User: The target is a glutaredoxin family protein.

Target sequence: MKERMETTKVPGENKKHRVLMYAISTCPWCKKAKKFLIDNNIEYEYIDIDLCDEEDQQKIRKDILMRGRQLIYPMIIIDEKIYSNPHEDELMAALES

Starting nanobody sequence: EVQLVESGGGVVQPGGSLRLSCAASGFTISKNDMYWYRQAAGIERELIASIKKSGKIYYVDSVKGRFTISRDNSENTMYLQMNSLRAEDTGLYYCTAALASLTEGAYVTKDYWGQGTLVTVSS

In silico complex, binder last:
Amino acid sequence: MKERMETTKVPGENKKHRVLMYAISTCPWCKKAKKFLIDNNIEYEYIDIDLCDEEDQQKIRKDILMRGRQLIYPMIIIDEKIYSNPHEDELMAALES
Amino acid sequence: EVQLVESGGGVVQPGGSLRLSCAASGFTISKNDMYWYRQAAGIERELIASIKKSGKIYYVDSVKGRFTISRDNSENTMYLQMNSLRAEDTGLYYCTAALASLTEGAYVTKDYWGQGTLVTVSS
Repeated sequence: MKERMETTKVPGENKKHRVLMYAISTCPWCKKAKKFLIDNNIEYEYIDIDLCDEEDQQKIRKDILMRGRQLIYPMIIIDEKIYSNPHEDELMAALES
Repeated sequence: EVQLVESGGGVVQPGGSLRLSCAASGFTISKNDMYWYRQAAGIERELIASIKKSGKIYYVDSVKGRFTISRDNSENTMYLQMNSLRAEDTGLYYCTAALASLTEGAYVTKDYWGQGTLVTVSS
């Protein structure tokens, strides 16, 4: 069984969807995606994988790979649907539905 | 071309020592996360040690205090010093690297593996 990991919660007025981001703390595209969510008032949470202890990093990597996904960041999970480095138009469409 | 070549495996008695080397080419080890895995017969590969590009080091509990991971950036080589070896340390040892690349608007990592070097601890 997989344990739930600690996340960083970012408040936002739009709570319509459950949004989780797997990110790399130094990745500029991850930073851009975080800013996009903040600018659009989306409540979300994230994990900076590179800042986790090694066991948690390996659990996340295994989870991504078992889902048939490549290790591409930012990875955004919206209500159980996975978006690997989504374009802003795709992300906005998912968040508005 | 990315290559990882392990060496230094062999047969040793319990309590003995070995130093494994991982010579890397096609990338810079100090700018990437590096790992040692081992595989005993009939068991899945297990992570035993890592050294991150930041210099942060991890060991699994079963090797703490006995194994030391290090790197020599001038030789582009990672090492695993294994002391106080036990029979349960027997296995095929792999070095691996997680290489990050930048693609159009994405951060992507890909894992590379060496062929492995055999360590046998027997009396």

All structures here are computer models, and the effects on binding are predicted from them rather than measured. What does G105L in the binder's CDR3 do?

Advisor: This mutant ranks lower than the starting design. G105 makes a backbone hydrogen bond to the target's N85, whereas the leucine version has no reliable predicted placement. A bulky hydrophobic side chain may not suit this spot.

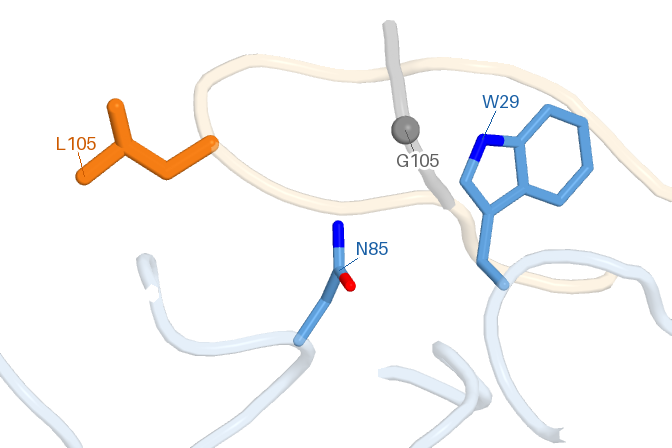
G105L overlaid on the earlier pose, with the old residue gray, the new one orange, and target W29 and N85 blue. Here and below, any dashes link polar atoms that lie close in one sampled model; the description keeps to bonds found in a majority of the models.

User: What about A106V next door?

Advisor: It is predicted to bind more weakly. A106 rests against target N85, but with valine the binding arrangement becomes uncertain. The branched side chain may need more room than is available.

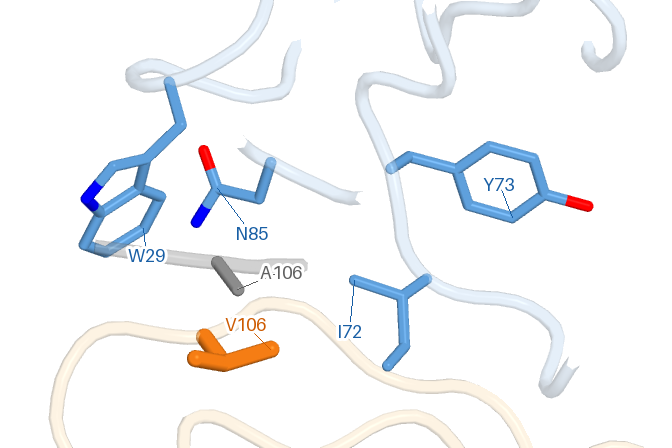
A106V beside target W29, I72, Y73 and N85.

User: And L102R, also in CDR3?

Advisor: The change is predicted to be damaging. L102 lies against the target's W29, and no dependable complex emerges with arginine. Replacing a hydrophobic partner for that ring with a charged one is a plausible cause.

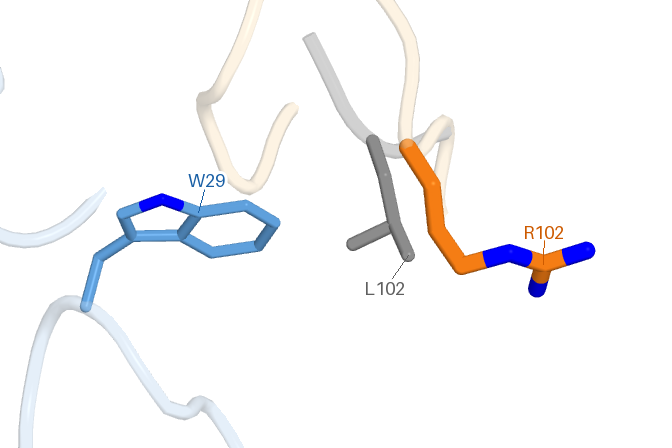
L102R near target W29.

User: How does Y107F fare in that loop?

Advisor: It ranks lower. Y107 nestles against target I24, C27 and Y73, and shares a backbone-to-backbone hydrogen bond with Y73. Phenylalanine lacks only the hydroxyl, yet the mutant cannot be placed confidently. The listed contacts don't explain why that group matters.

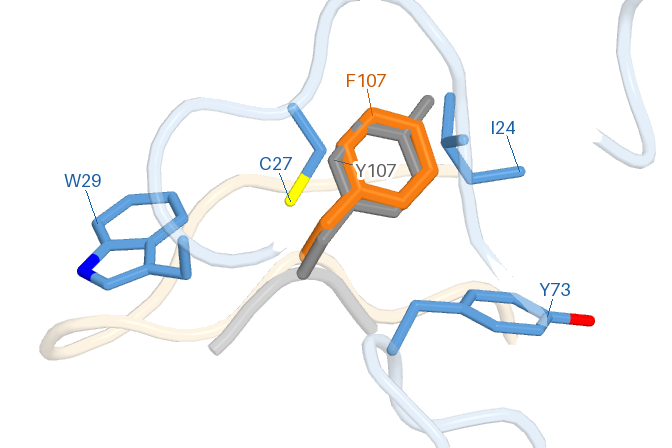
Y107F among target I24, C27, W29 and Y73.

User: What happens with D111Q, near the end of CDR3?

Advisor: Weaker binding is predicted. D111 forms a salt bridge with target R61, and the glutamine mutant has no trustworthy pose. A neutral amide probably cannot replace the attraction between opposite charges.

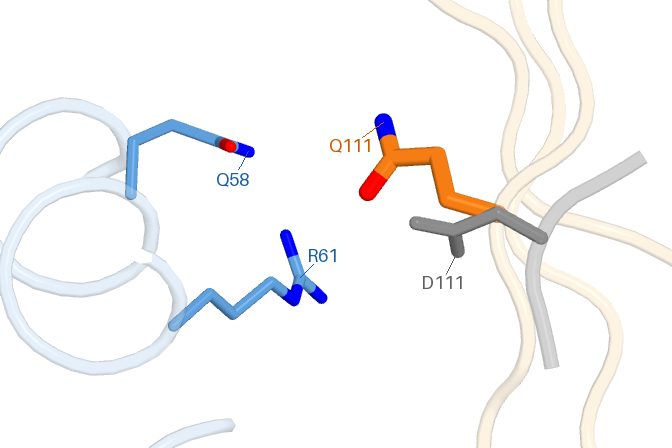
D111Q with target Q58 and R61.

User: What about K52E in CDR2?

Advisor: This mutant ranks lower. K52 makes a salt bridge to target E54 and a hydrogen bond to Q57. With glutamate the docking is uncertain, likely because two negative charges would face each other.

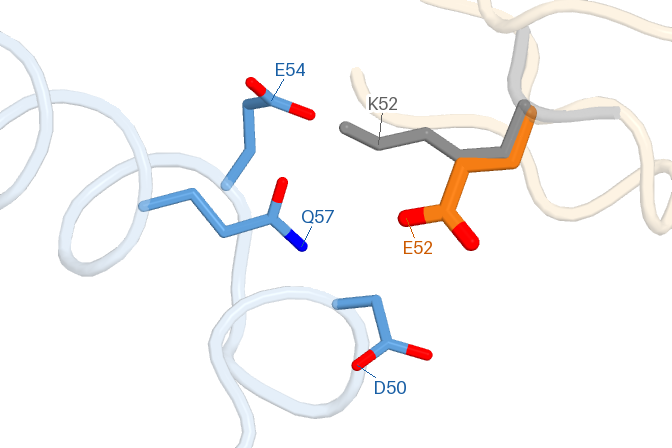
K52E overlaid on the earlier pose, near target D50, E54 and Q57.

User: And Y58K in the same loop?

Advisor: It is predicted to be damaging, so the starting design remains the running best. The binder's Y58 leans on target E54. Lysine could in principle pair with that acid, but it yields no convincing complex, suggesting that the ring matters more than charge.

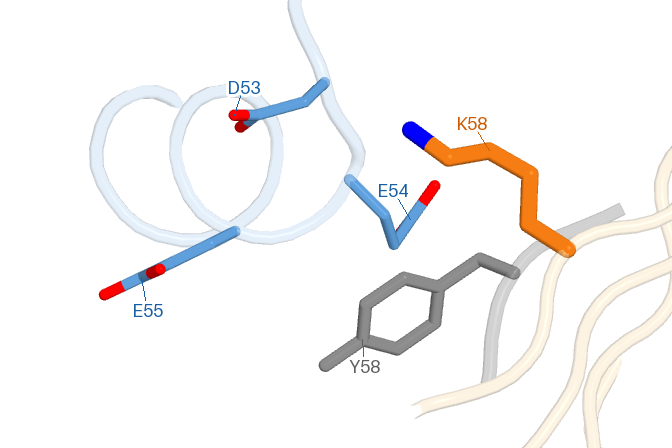
Y58K beside target D53, E54 and E55.

User: Back in CDR3, what does G105N do?

Advisor: It ranks far higher and becomes the running best. N105 keeps the backbone hydrogen bond to target N85, while binder E104 gains one to target W29. A polar side chain may favor a loop shape that leucine does not.

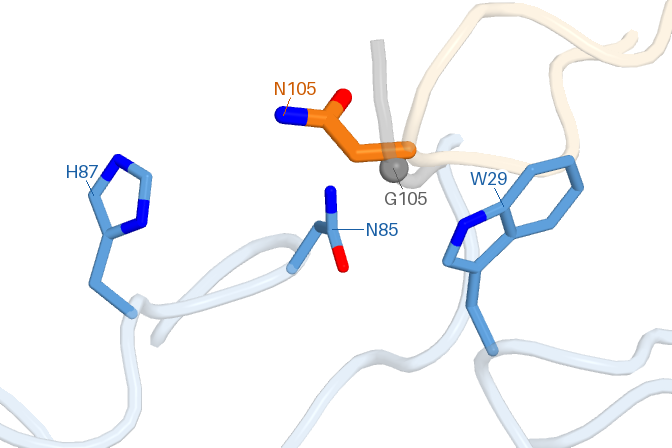
G105N near target W29, N85 and H87.

User: With N105 carried forward, how does A98W fare at the base of CDR3?

Advisor: Predicted binding is much weaker. A98 only grazes target R61, and tryptophan leaves the binder without a clear placement. The large ring probably crowds the interface or the loop.

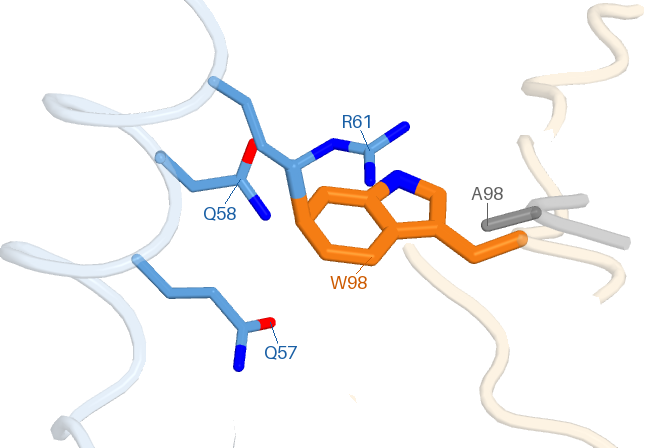
A98W with target Q57, Q58 and R61.

User: What about Y35P in CDR1?

Advisor: It ranks far below the running best. Y35 has only marginal contact with target E54 and Q58, yet the proline mutant's pose is unreliable. Proline restricts the backbone and lacks an amide hydrogen, so it may disturb the nanobody's own structure.

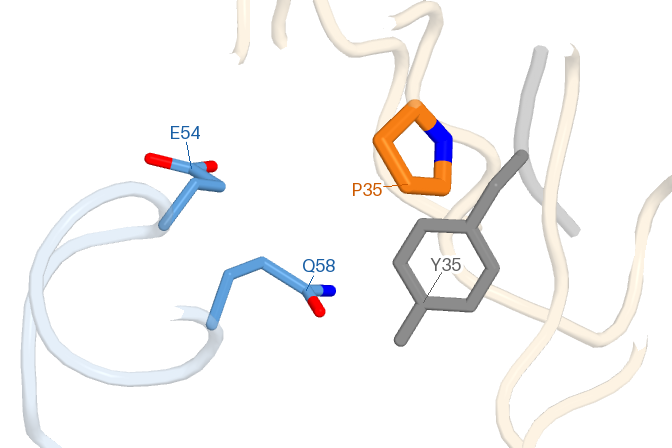
Y35P near target E54 and Q58.

User: What does T109N do in CDR3?

Advisor: It is predicted to be severely damaging. N109 keeps threonine's backbone-to-backbone hydrogen bond with target L71, and adds packing against L71 and a hydrogen bond to R61. Binder T103 also gains a backbone hydrogen bond to target W29. However, binder S50 loses its hydrogen bond to target E54, and binder L102 loses its packing against W29. These mixed shifts don't clearly explain so large a drop.

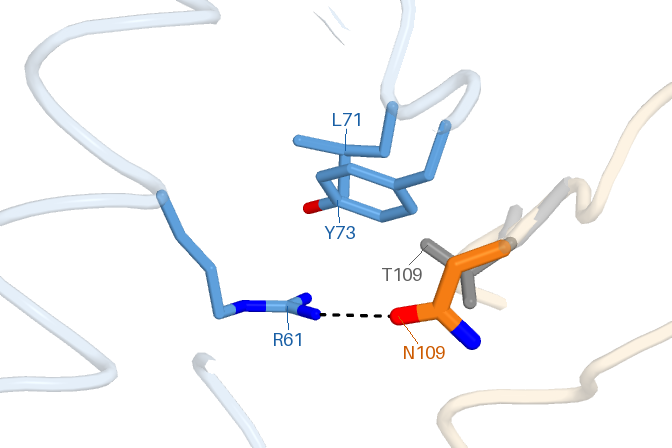
T109N beside target R61, L71 and Y73.

User: And T109V?

Advisor: This mutant is predicted to bind much more tightly and is the new running best. V109 retains the backbone bond to target L71 and now presses against that leucine. As with asparagine, binder T103 gains its bond to target W29 while binder L102 loses its contact there, so that exchange cannot separate the two outcomes. Valine's hydrophobic surface probably suits L71 better, and the binder's S50 keeps its hydrogen bond.

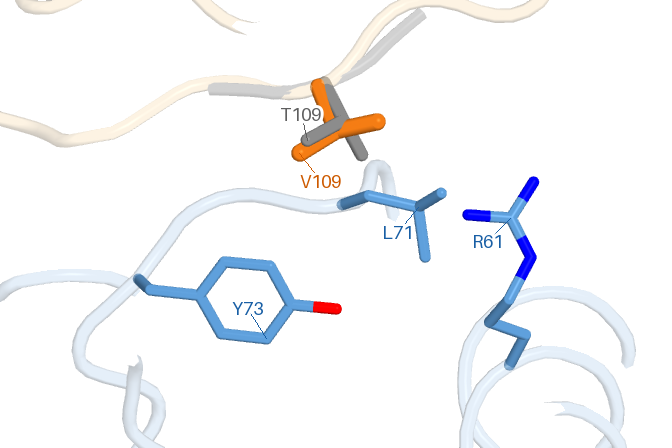
T109V beside target R61, L71 and Y73.

User: With N105 and V109 in place, what about Y58R in CDR2?

Advisor: It ranks far lower. Y58 now lies against both E54 and E55 of the target, whereas arginine merely brushes E54, and binder S50 loses its bond to E54. As with lysine, positive charge seems a poor substitute for the ring.

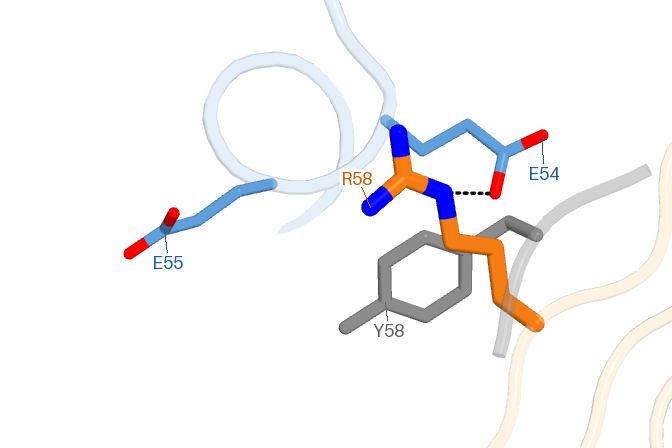
Y58R near target E54 and E55.

User: How does N105E in CDR3 compare?

Advisor: It is predicted to be tolerated, ranking about the same, and the running best keeps N105. Glutamate preserves the backbone hydrogen bond to target N85, so asparagine's particular side chain appears unnecessary.

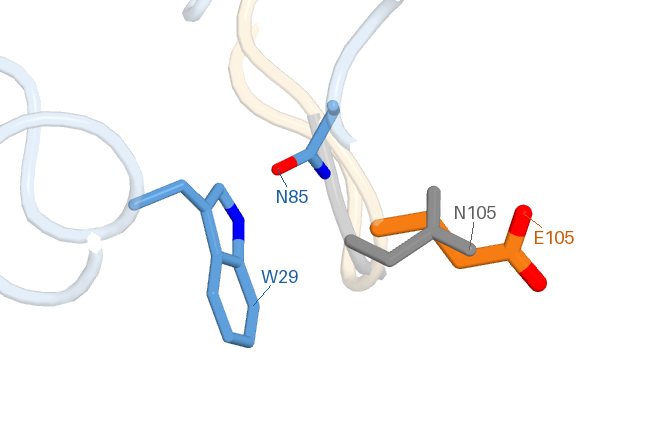
N105E with target W29 and N85.

User: What about V109Y in that loop?

Advisor: Much weaker binding is expected. Valine supplies both a backbone bond and close packing with target L71, while tyrosine gives no credible pose. The space seems to fit a compact hydrophobic group but not a large ring.

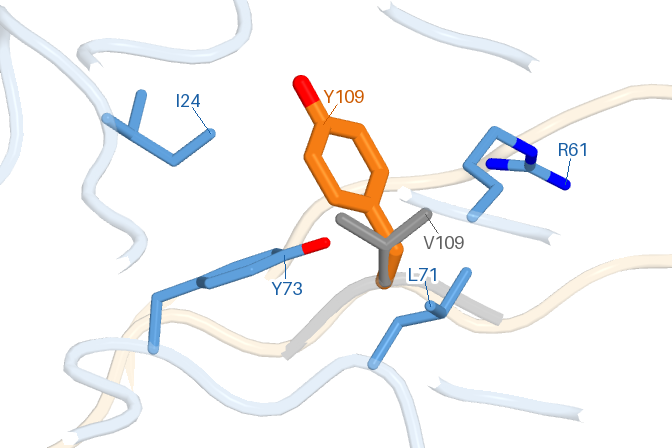
V109Y among target I24, R61, L71 and Y73.

User: And N105D?

Advisor: The ranking is essentially unchanged, so N105 stays. Aspartate loses the backbone hydrogen bond to target N85 and only skims W29 and N85. That suggests polarity at this position matters more than the bond itself.

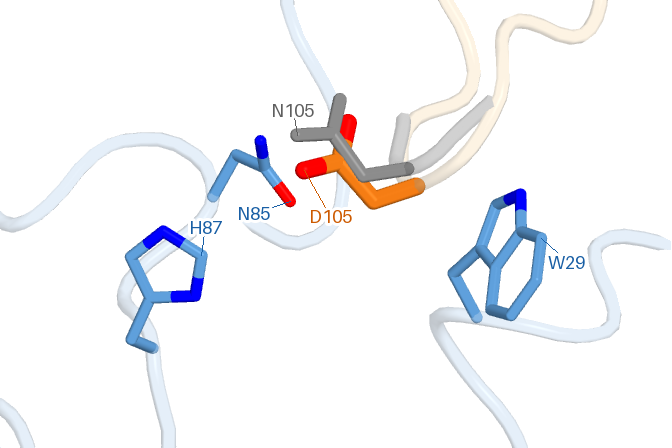
N105D near target W29, N85 and H87.

User: What does A106G do beside it?

Advisor: It is predicted to be advantageous and joins the running best. Alanine rests on target N85, whereas glycine only lightly touches W29, I72, Y73 and N85. Meanwhile, binder V109 gains packing against target Y73. Removing the methyl group may let the loop settle closer, which fits valine's lower rank at position 106.

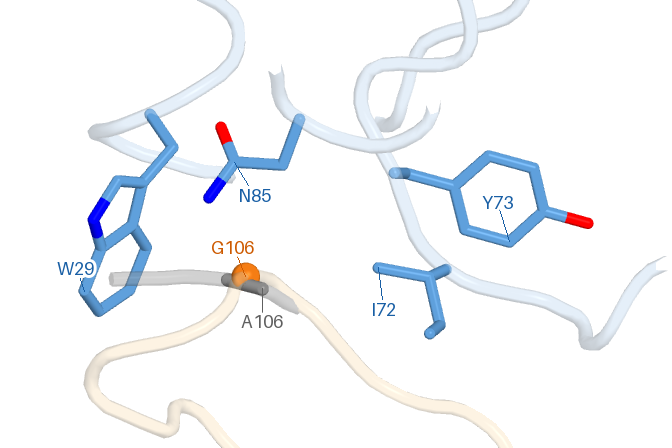
A106G beside target W29, I72, Y73 and N85.

User: On that design, how does Y58V in CDR2 fare?

Advisor: It ranks far lower. Valine keeps tyrosine's contact with target E54 but not with E55. The binder also loses L47's packing and S50's hydrogen bond, both with E54. The broad ring may help hold this whole patch in place.

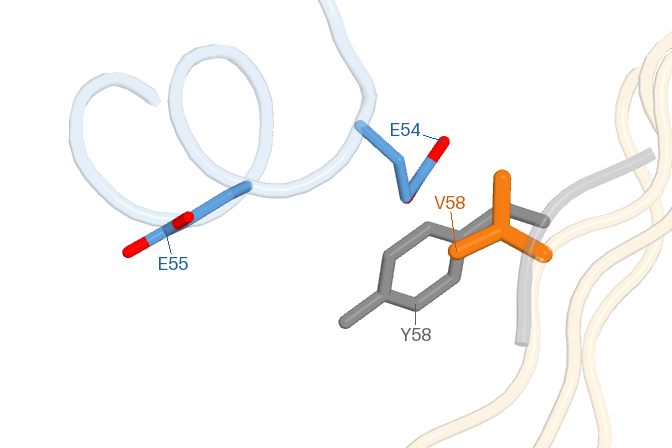
Y58V near target E54 and E55.

User: Which design is best overall, and what does this target want from a binder?

Advisor: The best design carries G105N, T109V and A106G. It ranks far above the start, and its interface is predicted with confidence.

Final sequence: EVQLVESGGGVVQPGGSLRLSCAASGFTISKNDMYWYRQAAGIERELIASIKKSGKIYYVDSVKGRFTISRDNSENTMYLQMNSLRAEDTGLYYCTAALASLTENGYVVKDYWGQGTLVTVSS

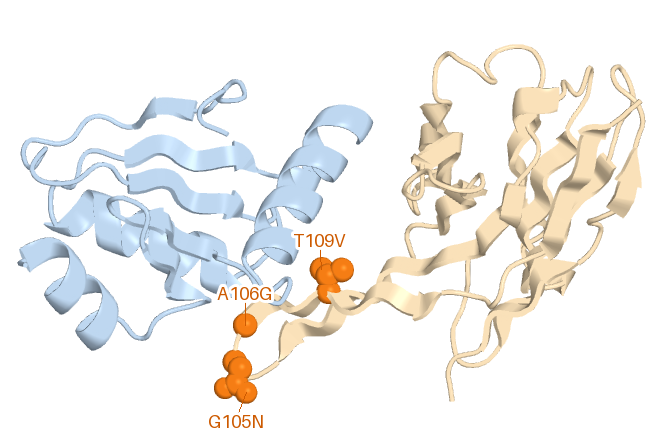
The final complex, with the target pale blue, the binder pale orange, and the changes G105N, A106G and T109V as orange spheres.

The predictions favor a CDR3 that pairs its backbone with the target's and covers the nearby hydrophobic residues. Binder Y107 bonds to target Y73 and sits against I24, C27 and Y73, with tyrosine preferred over phenylalanine. Binder V108 meets target I72, and binder L102 now meets target P28. Position 109 favors compact, hydrophobic valine against target L71 and Y73. Position 106 does best as glycine, while 105 accepts polar asparagine, aspartate or glutamate.

Along the target's helix, the predictions favor matched charges and hydrogen bonds. Binder K52, D111 and E44 pair with target E54, R61 and K62 respectively, although the E44 pairing is untested. Binder S50 and Y37 hydrogen-bond to target E54 and Q58, and binder L47 rests on both. The binder's position 58 favors tyrosine across target E54 and E55.

The changes to avoid in the binder are added bulk at 98 or 106, leucine at 105, asparagine or tyrosine at 109, arginine at 102 and proline at 35. The predictions also disfavor reversing the charge at 52, neutralizing 111 or giving up the ring at 58.